Side-chain swaps in a minibinder against an alphaproteobacterial guanosine-3',5'-bis(diphosphate) 3'-pyrophosphohydrolase

The target enzyme had this sequence: MPEPVFTALKPGPPRLEETAALAGHLHAGQVDKAGQPYIGHLVRVSRHLLRLFPDATPDERHAAWLHDAVEDTATTPEDLRALGYSETVIAIVRAVTKTDAAISYAERIDLMAREAPLGALRVKLADLSDNSDPARLATLPPERAASLGARYRAAIARLTEELAARG

The starting binder, of 64 residues, had this one: MSEFEKGRDEFAKVYYLMLEEGAFEYSAKVIPLLFRYLATGSKKDVKEFRKIAKKFYKELEKKQ

Predicted complex (target, then binder):
């Protein structure tokens, strides 16, 4: 559970730099597949969001920093609410958080495309852009890199198609 | 704006710059100081943060 002092000592919703600091705290000590600090993934996802969507909303920008908080840390949606995050931010984070449902990755992406809010599709595309980086895939055994690369390309295509259809 | 709020804002802004510059050795050092400062308001943590920030800025200038 995040320290409640953060919310109690600052009225109003967090600013973006405070969200980045929160993400750094929540993911402290975590590393990526190459052994680099996990926070670097979040920095790159934040950049991809703005590159792909120059009109990204404040809620979408916050959600990009927090998109793995519920999945990879002890943080709950209720913790985010107590910290002052909007229901929009929380809905995006929930929509991109893996559930216990026994469905394939492709089915999960299709469900997100059909049912998730716009901001979740945008954040997930930003996340996929970093995950599909050839340099990151090259750190894996070639069969794993090829399999994950194909998976990510298919997900990008499906979500891009949905954004075009909504738009 | 209170002295506490000014320190919090300074911490958060410099931390964000460390992240944008990829200075993860610096950002990792300041995170526990920031969260201890949020919990206690301790001027010691702000002083230590500023020492780390000064070194970060000096190294940032060398890269430019």
């Amino acid at each position: 559970m995040p320290e409640p002092v953060f919310t109690a000592l600052k009225p109003g919703p967090p600013r973006l730099e405070e969200t980045a600091a929160l993400a750094g705290h929540l993911h402290a000590g975590q590393v990526d597949k190459a052994g680099q600090p996990y926070i670097g993934h979040l920095v790159r996802v934040s950049r991809h969001l703005l590159r792909l969507f120059p009109d990204a909303t404040p809620d979408e920008r916050h959600a990009a920093w927090l998109h793995d908080a519920v999945e990879d840390t002890a943080t709950t949606p209720e913790d985010l609410r107590a910290l002052g995050y909007s229901e929009t931010v929380i809905a995006i984070v929930r929509a991109v958080t893996k559930t216990d449902a026994a469905i394939s990755y492709a089915e999960r992406i299709d469900l997100m495309a059909r049912e998730a809010p716009l901001g979740a599709l945008r954040v997930k595309l930003a996340d996929l852009s970093d995950n599909s980086d050839p340099a990151r895939l090259a750190t894996l055994p070639p069969e794993r890199a090829a399999s994950l690369g194909a998976r990510y390309r298919a997900a990008i295509a499906r979500l891009t198609e949905e954004l075009a259809a909504r738009g | 704006m209170s002295e506490f709020e000014k320190g919090r804002d300074e911490f958060a802004k410099v931390y964000y710059l460390m992240l944008e510059e990829g200075a993860f050795e610096y950002s990792a050092k300041v995170i526990p100081l920031l969260f201890r400062y949020l919990a206690t308001g301790s001027k010691k943590d702000v002083k230590e943060f500023r020492k780390i920030a000064k070194k970060f800025y000096k190294e940032l200038e060398k890269k430019q």

The site on the target combined a helical stretch from Leu16 to His25, further helical residues Ile39, Gly40, Val43, Arg47 and Trp65, and an N-terminal segment bearing Phe6, Leu9, Lys10 and Arg15. The binder faced it with two helices. Each trial made one swap in the working design, the best up to that point. All structures and binding effects were computed, not measured, and may be mistaken.

Trial 1 changed phenylalanine 24 to glycine in the binder's second helix, where the ring lay against the target's Ile39, Gly40 and Val43. The variant was dropped, as it was predicted to bind far worse. No reliable pose emerged. Glycine probably left this hydrophobic patch uncovered and may also have loosened the helix.

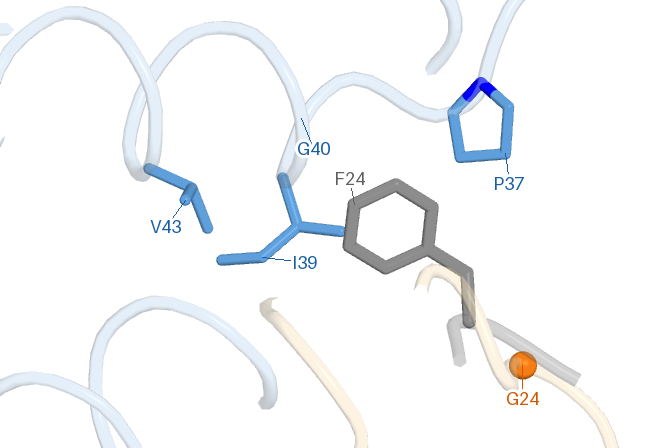
Phenylalanine 24 to glycine beside Ile39, Gly40 and Val43, with the old side chain gray, the new residue orange and the target's residues blue. The close-ups each come from a single predicted structure, whose polar contacts are dashed; the discussion ignores those that don't recur across predictions.

Trial 2 changed tyrosine 15 to arginine in the first helix. The tyrosine rested on the target's Ala20 and Ala21. In the predictions, the variant looked like a much worse binder than the working design. Its placement was uncertain, perhaps because alanines offer a surface for a ring but no partner for a charge.

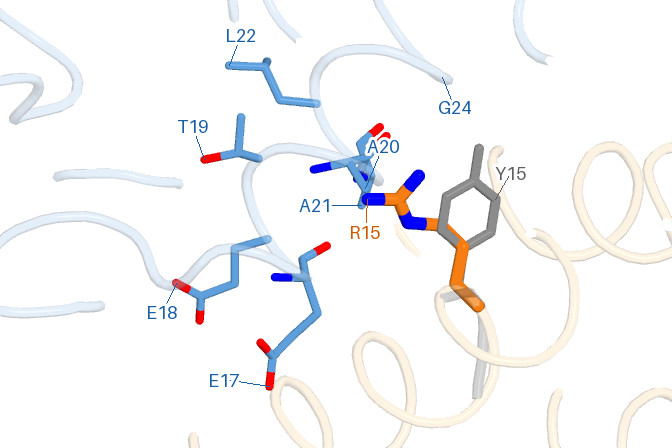
Tyrosine 15 to arginine, overlaid on the earlier pose, near target Ala20 and Ala21.

Trial 3 changed arginine 8 to lysine. This first-helix arginine formed a salt bridge with the target's Glu18 while lying near its like-charged Arg15. Predicted affinity held steady, and arginine stayed. The lysine only grazed target Lys10 and Glu18, so the lost attraction may have been offset by relief from repulsion.

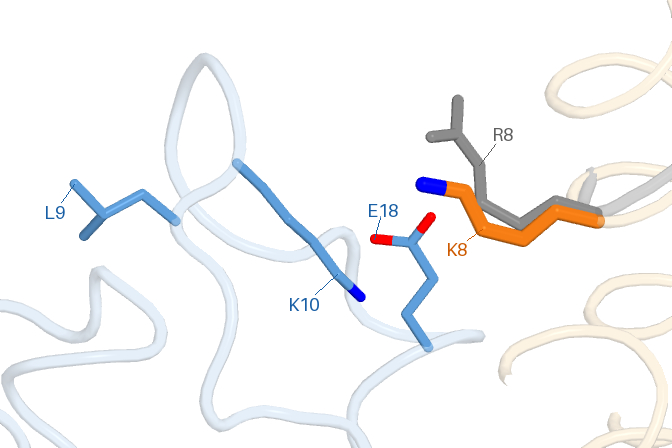
Arginine 8 to lysine, with target Leu9, Lys10 and Glu18.

Trial 4 changed phenylalanine 24 to valine, again at the ring covering target Ile39, Gly40 and Val43. The variant was discarded, with far weaker predicted binding. As with glycine, no dependable pose was found. Hydrophobic character alone seemed insufficient, and the patch probably needed the ring's reach and breadth.

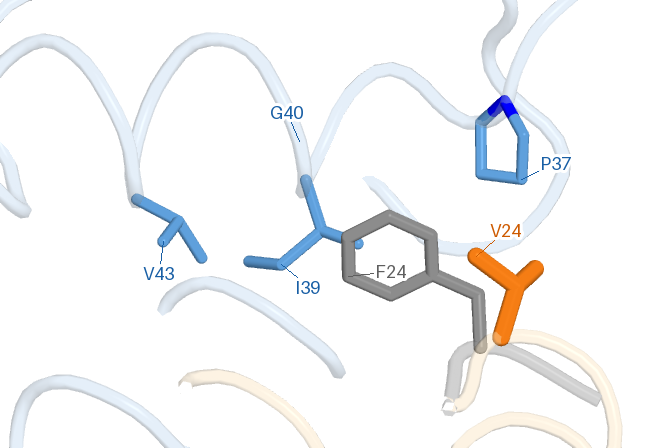
Phenylalanine 24 to valine, overlaid on the earlier pose, by target Ile39, Gly40 and Val43.

Trial 5 changed leucine 38 to phenylalanine in the second helix, where leucine met the target's Phe6. The modelled variant looked like a worse binder than the working design. The ring contacted target Ala8 and Leu9 instead, suggesting that it did not fit the space beside Phe6.

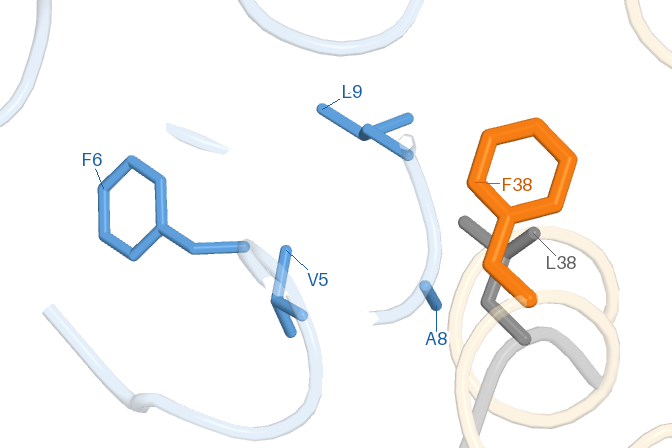
Leucine 38 to phenylalanine, with target Phe6, Ala8 and Leu9.

Trial 6 changed lysine 13 to glutamate in the first helix. The lysine lay alongside the target's Glu17. Predicted affinity declined sharply, and the binder could not be placed with confidence. Reversing the charge next to an acidic residue presumably turned attraction into repulsion.

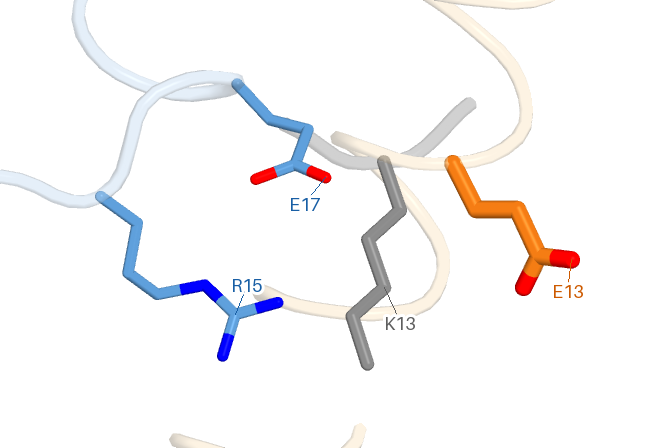
Lysine 13 to glutamate, with target Arg15 and Glu17.

Trial 7 changed leucine 38 to methionine, returning to the contact with target Phe6. The variant was predicted to bind worse and was set aside. Methionine reached target Leu9 instead, while binder Phe35 gained target Leu22 and binder Arg8 approached the like-charged target Lys10. Both replacements for Leu38 had lost Phe6, which suggested that leucine's compact, branched shape suited that contact.

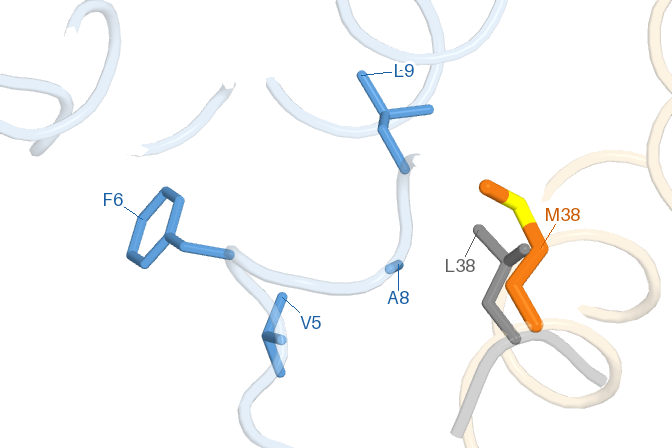
Leucine 38 to methionine, with target Phe6, Ala8 and Leu9.

Trial 8 changed tyrosine 16 to leucine in the first helix, where the ring spanned the target's Glu17, Ala20 and Trp65. The variant looked, by prediction, like a poorer binder than the working design. Leucine kept Glu17 and Trp65 but missed Ala20. Elsewhere, binder Ile31 lost target Ala21 and binder Phe35 gained target Leu22. The smaller side chain probably covered the surface less well.

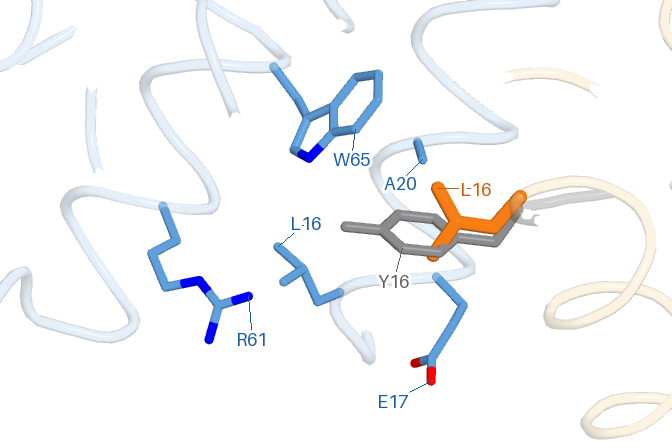
Tyrosine 16 to leucine, with target Glu17, Ala20 and Trp65.

Trial 9 changed glutamate 20 to methionine at the end of the first helix. The glutamate's contact was a backbone hydrogen bond to the target's Arg47. Predicted affinity improved, and the variant became the working design. Methionine preserved that bond and settled against target Val43 and Arg47, although binder Tyr15 lost target Ala20. A flexible nonpolar chain probably extended the hydrophobic contact around Val43 in a way a carboxylate could not.

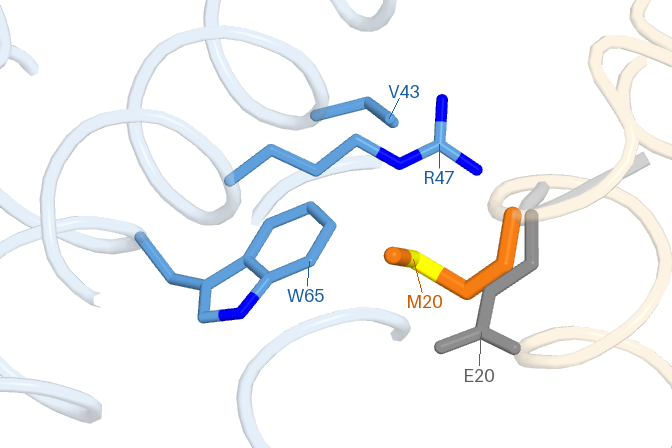
Glutamate 20 to methionine, with target Val43, Arg47 and Trp65.

Trial 10 changed serine 42 to lysine, at a binder loop position with no lasting target contact. The prediction was no gain, no loss, and serine remained. Lysine also stayed clear of the target, which likely explained the indifference.

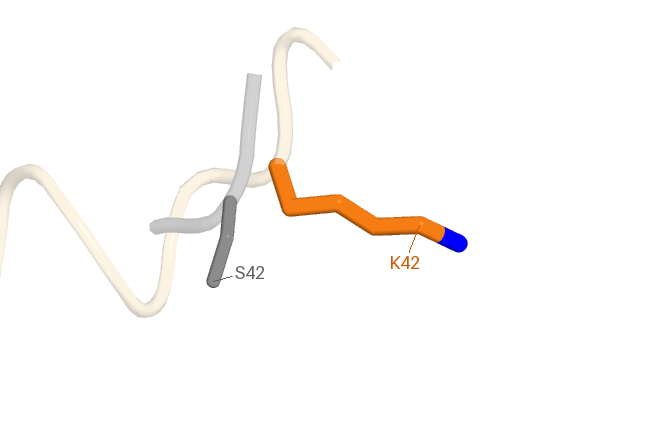
Serine 42 to lysine, with no target residue near enough to draw.

Trial 11 changed phenylalanine 4 to methionine, early in the first helix, where the ring leaned on target Leu9. The modelled variant looked like neither a better nor a worse binder, and was not kept. Methionine made no persistent contact, while binder Ala12 gained one with target Glu18. The ring's contact with Leu9 thus appeared dispensable.

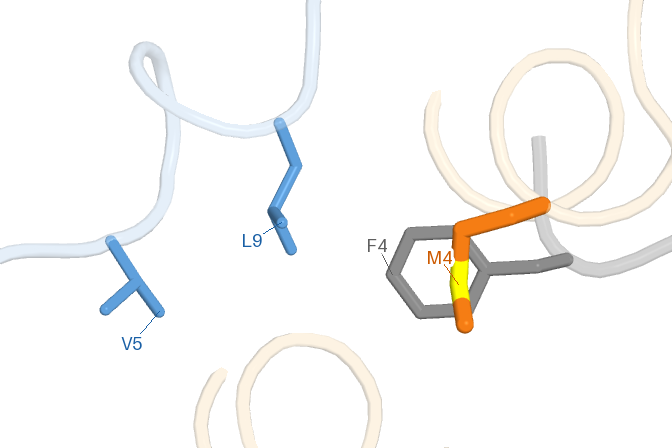
Phenylalanine 4 to methionine, with target Val5 and Leu9.

Trial 12 changed phenylalanine 11 to methionine, at a first-helix position without consistent target contact. Computed affinity improved, and the swap was carried forward alongside Met20. Met11 made no regular contact either, and binder Met20 ceased to lie against target Arg47. The contacts did not explain the gain.

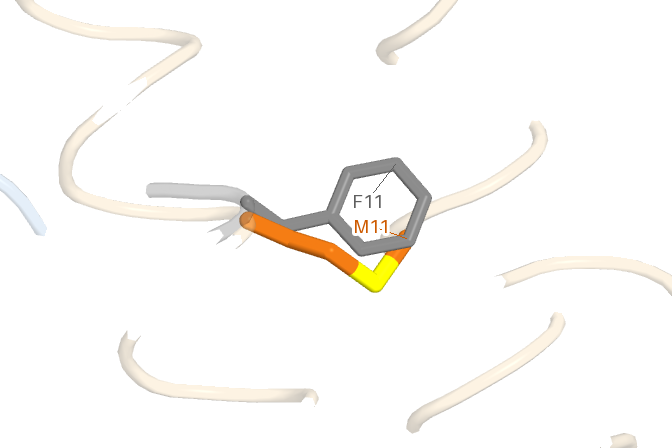
Phenylalanine 11 to methionine, with no target residue within drawing range.

Trial 13 changed isoleucine 31 to histidine in the second helix, where isoleucine sat against the target's Ala21 and His25. The variant was dropped, being expected to bind far worse. Histidine merely brushed target His25 and Ala28, though binder Arg8 formed a salt bridge with target Glu18. The polar ring was probably a poor substitute for an aliphatic side chain over Ala21.

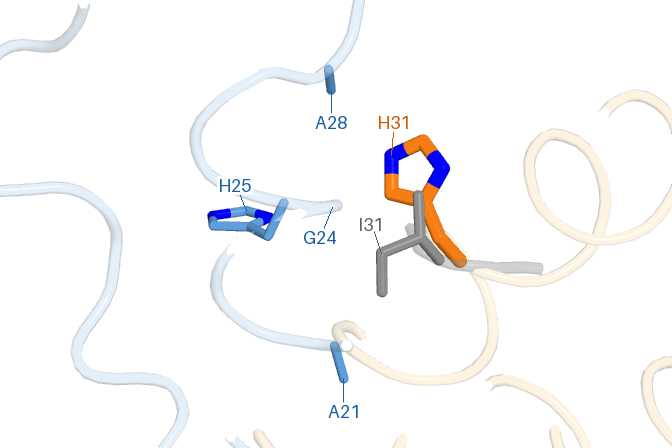
Isoleucine 31 to histidine, with target Ala21, Gly24, His25 and Ala28.

Trial 14 changed leucine 34 to phenylalanine, one turn along that helix, where leucine scarcely reached target Ala21. In the predictions the variant looked no better or worse than the working design, so leucine stayed. The ring made fuller contact with Ala21, and binder Arg8 again paired with target Glu18. Extra cover may have added little where neighbouring side chains already shielded the alanine.

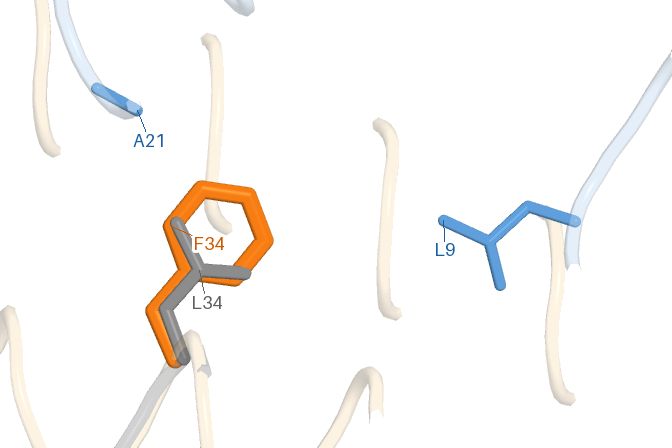
Leucine 34 to phenylalanine, with target Leu9 and Ala21.

Trial 15 changed alanine 12 to valine in the first helix. The alanine made only glancing contact with the target's Glu17 and Glu18. Predicted affinity improved, and Val12 joined the working design. Valine fitted against both glutamates, while binder Ile31 gained target Gly24 and binder Tyr16 lost target Trp65. The added methyl groups probably filled a gap beside the glutamates' nonpolar stems.

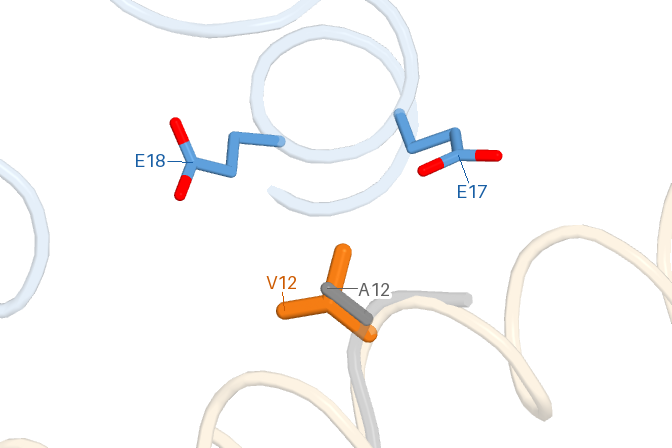
Alanine 12 to valine, with target Glu17 and Glu18.

Trial 16 changed arginine 8 to lysine in this newer background, where the arginine lay against target Lys10. Again the prediction was neither gain nor loss, and arginine was retained. Lysine formed a salt bridge with target Glu18. Among the like charges, binder Lys13 drew near target Arg15, while binder Asp9 moved away from target Glu18. These shifts may have roughly cancelled.

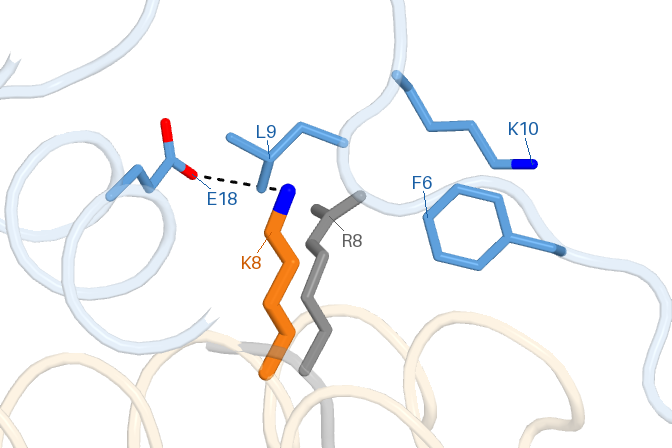
Arginine 8 to lysine, with target Phe6, Leu9, Lys10 and Glu18.

Trial 17 changed tyrosine 16 to arginine. The tyrosine by then contacted target Glu17 and Ala20. The modelled variant looked like a far worse binder than the working design. The binder adopted a different pose, with the arginine hydrogen-bonded to the backbone of target Gly12 and Pro13 and salt-bridged to its Glu18. Together with the leucine result, this suggested that the original arrangement relied on a broad ring here.

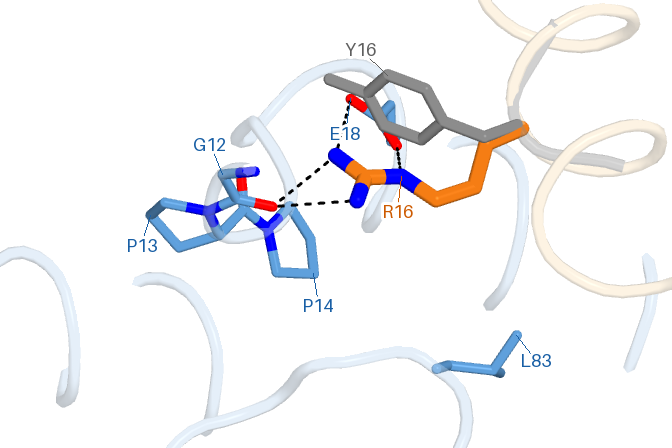
Tyrosine 16 to arginine, with the old binder overlaid on the new pose, near target Gly12, Pro13 and Glu18.

The best design overall came from trial 15 and combined glutamate 20 to methionine, phenylalanine 11 to methionine and alanine 12 to valine. It was predicted to bind far better than the starting design, with a confidently modelled interface.

Its sequence was: MSEFEKGRDEMVKVYYLMLMEGAFEYSAKVIPLLFRYLATGSKKDVKEFRKIAKKFYKELEKKQ

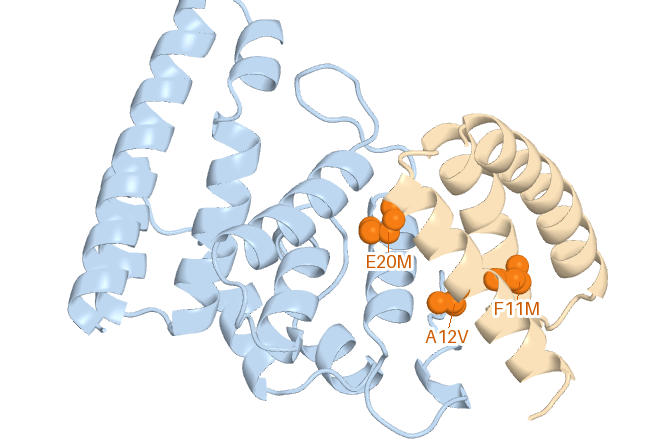
The final complex, with the target pale blue, the binder pale orange and the side chains that differ from the start as orange spheres.

The predictions favored a binder that covered the target's small and hydrophobic residues with well-fitted side chains. They called for a large ring at binder position 24 over target Ile39, Gly40 and Val43, and for tyrosines at 15 and 16 over target Ala21, Ala20 and Glu17. Binder Ile31 suited target Ala21, Gly24 and His25, and binder Leu38 suited target Phe6. Binder Leu19, against target Ile39 and Trp65, and binder Phe35, against target Ala21, Leu22 and His25, also belonged to this surface but were never varied. Modest nonpolar additions were favored at position 12, beside target Glu17 and Glu18, and at 20, beside target Val43 and Trp65. Methionine was preferred at 11 for reasons that remained unclear.

Binder positions 4, 8, 34 and 42 tolerated the swaps tried, and a salt bridge to target Glu18 was no guarantee of better predicted binding. The changes the predictions argued against were shrinking Phe24 or Tyr16, replacing either interface tyrosine with arginine, putting a polar ring at 31, exchanging Leu38 for a longer or bulkier side chain, and placing a negative charge at 13 beside the target's Glu17.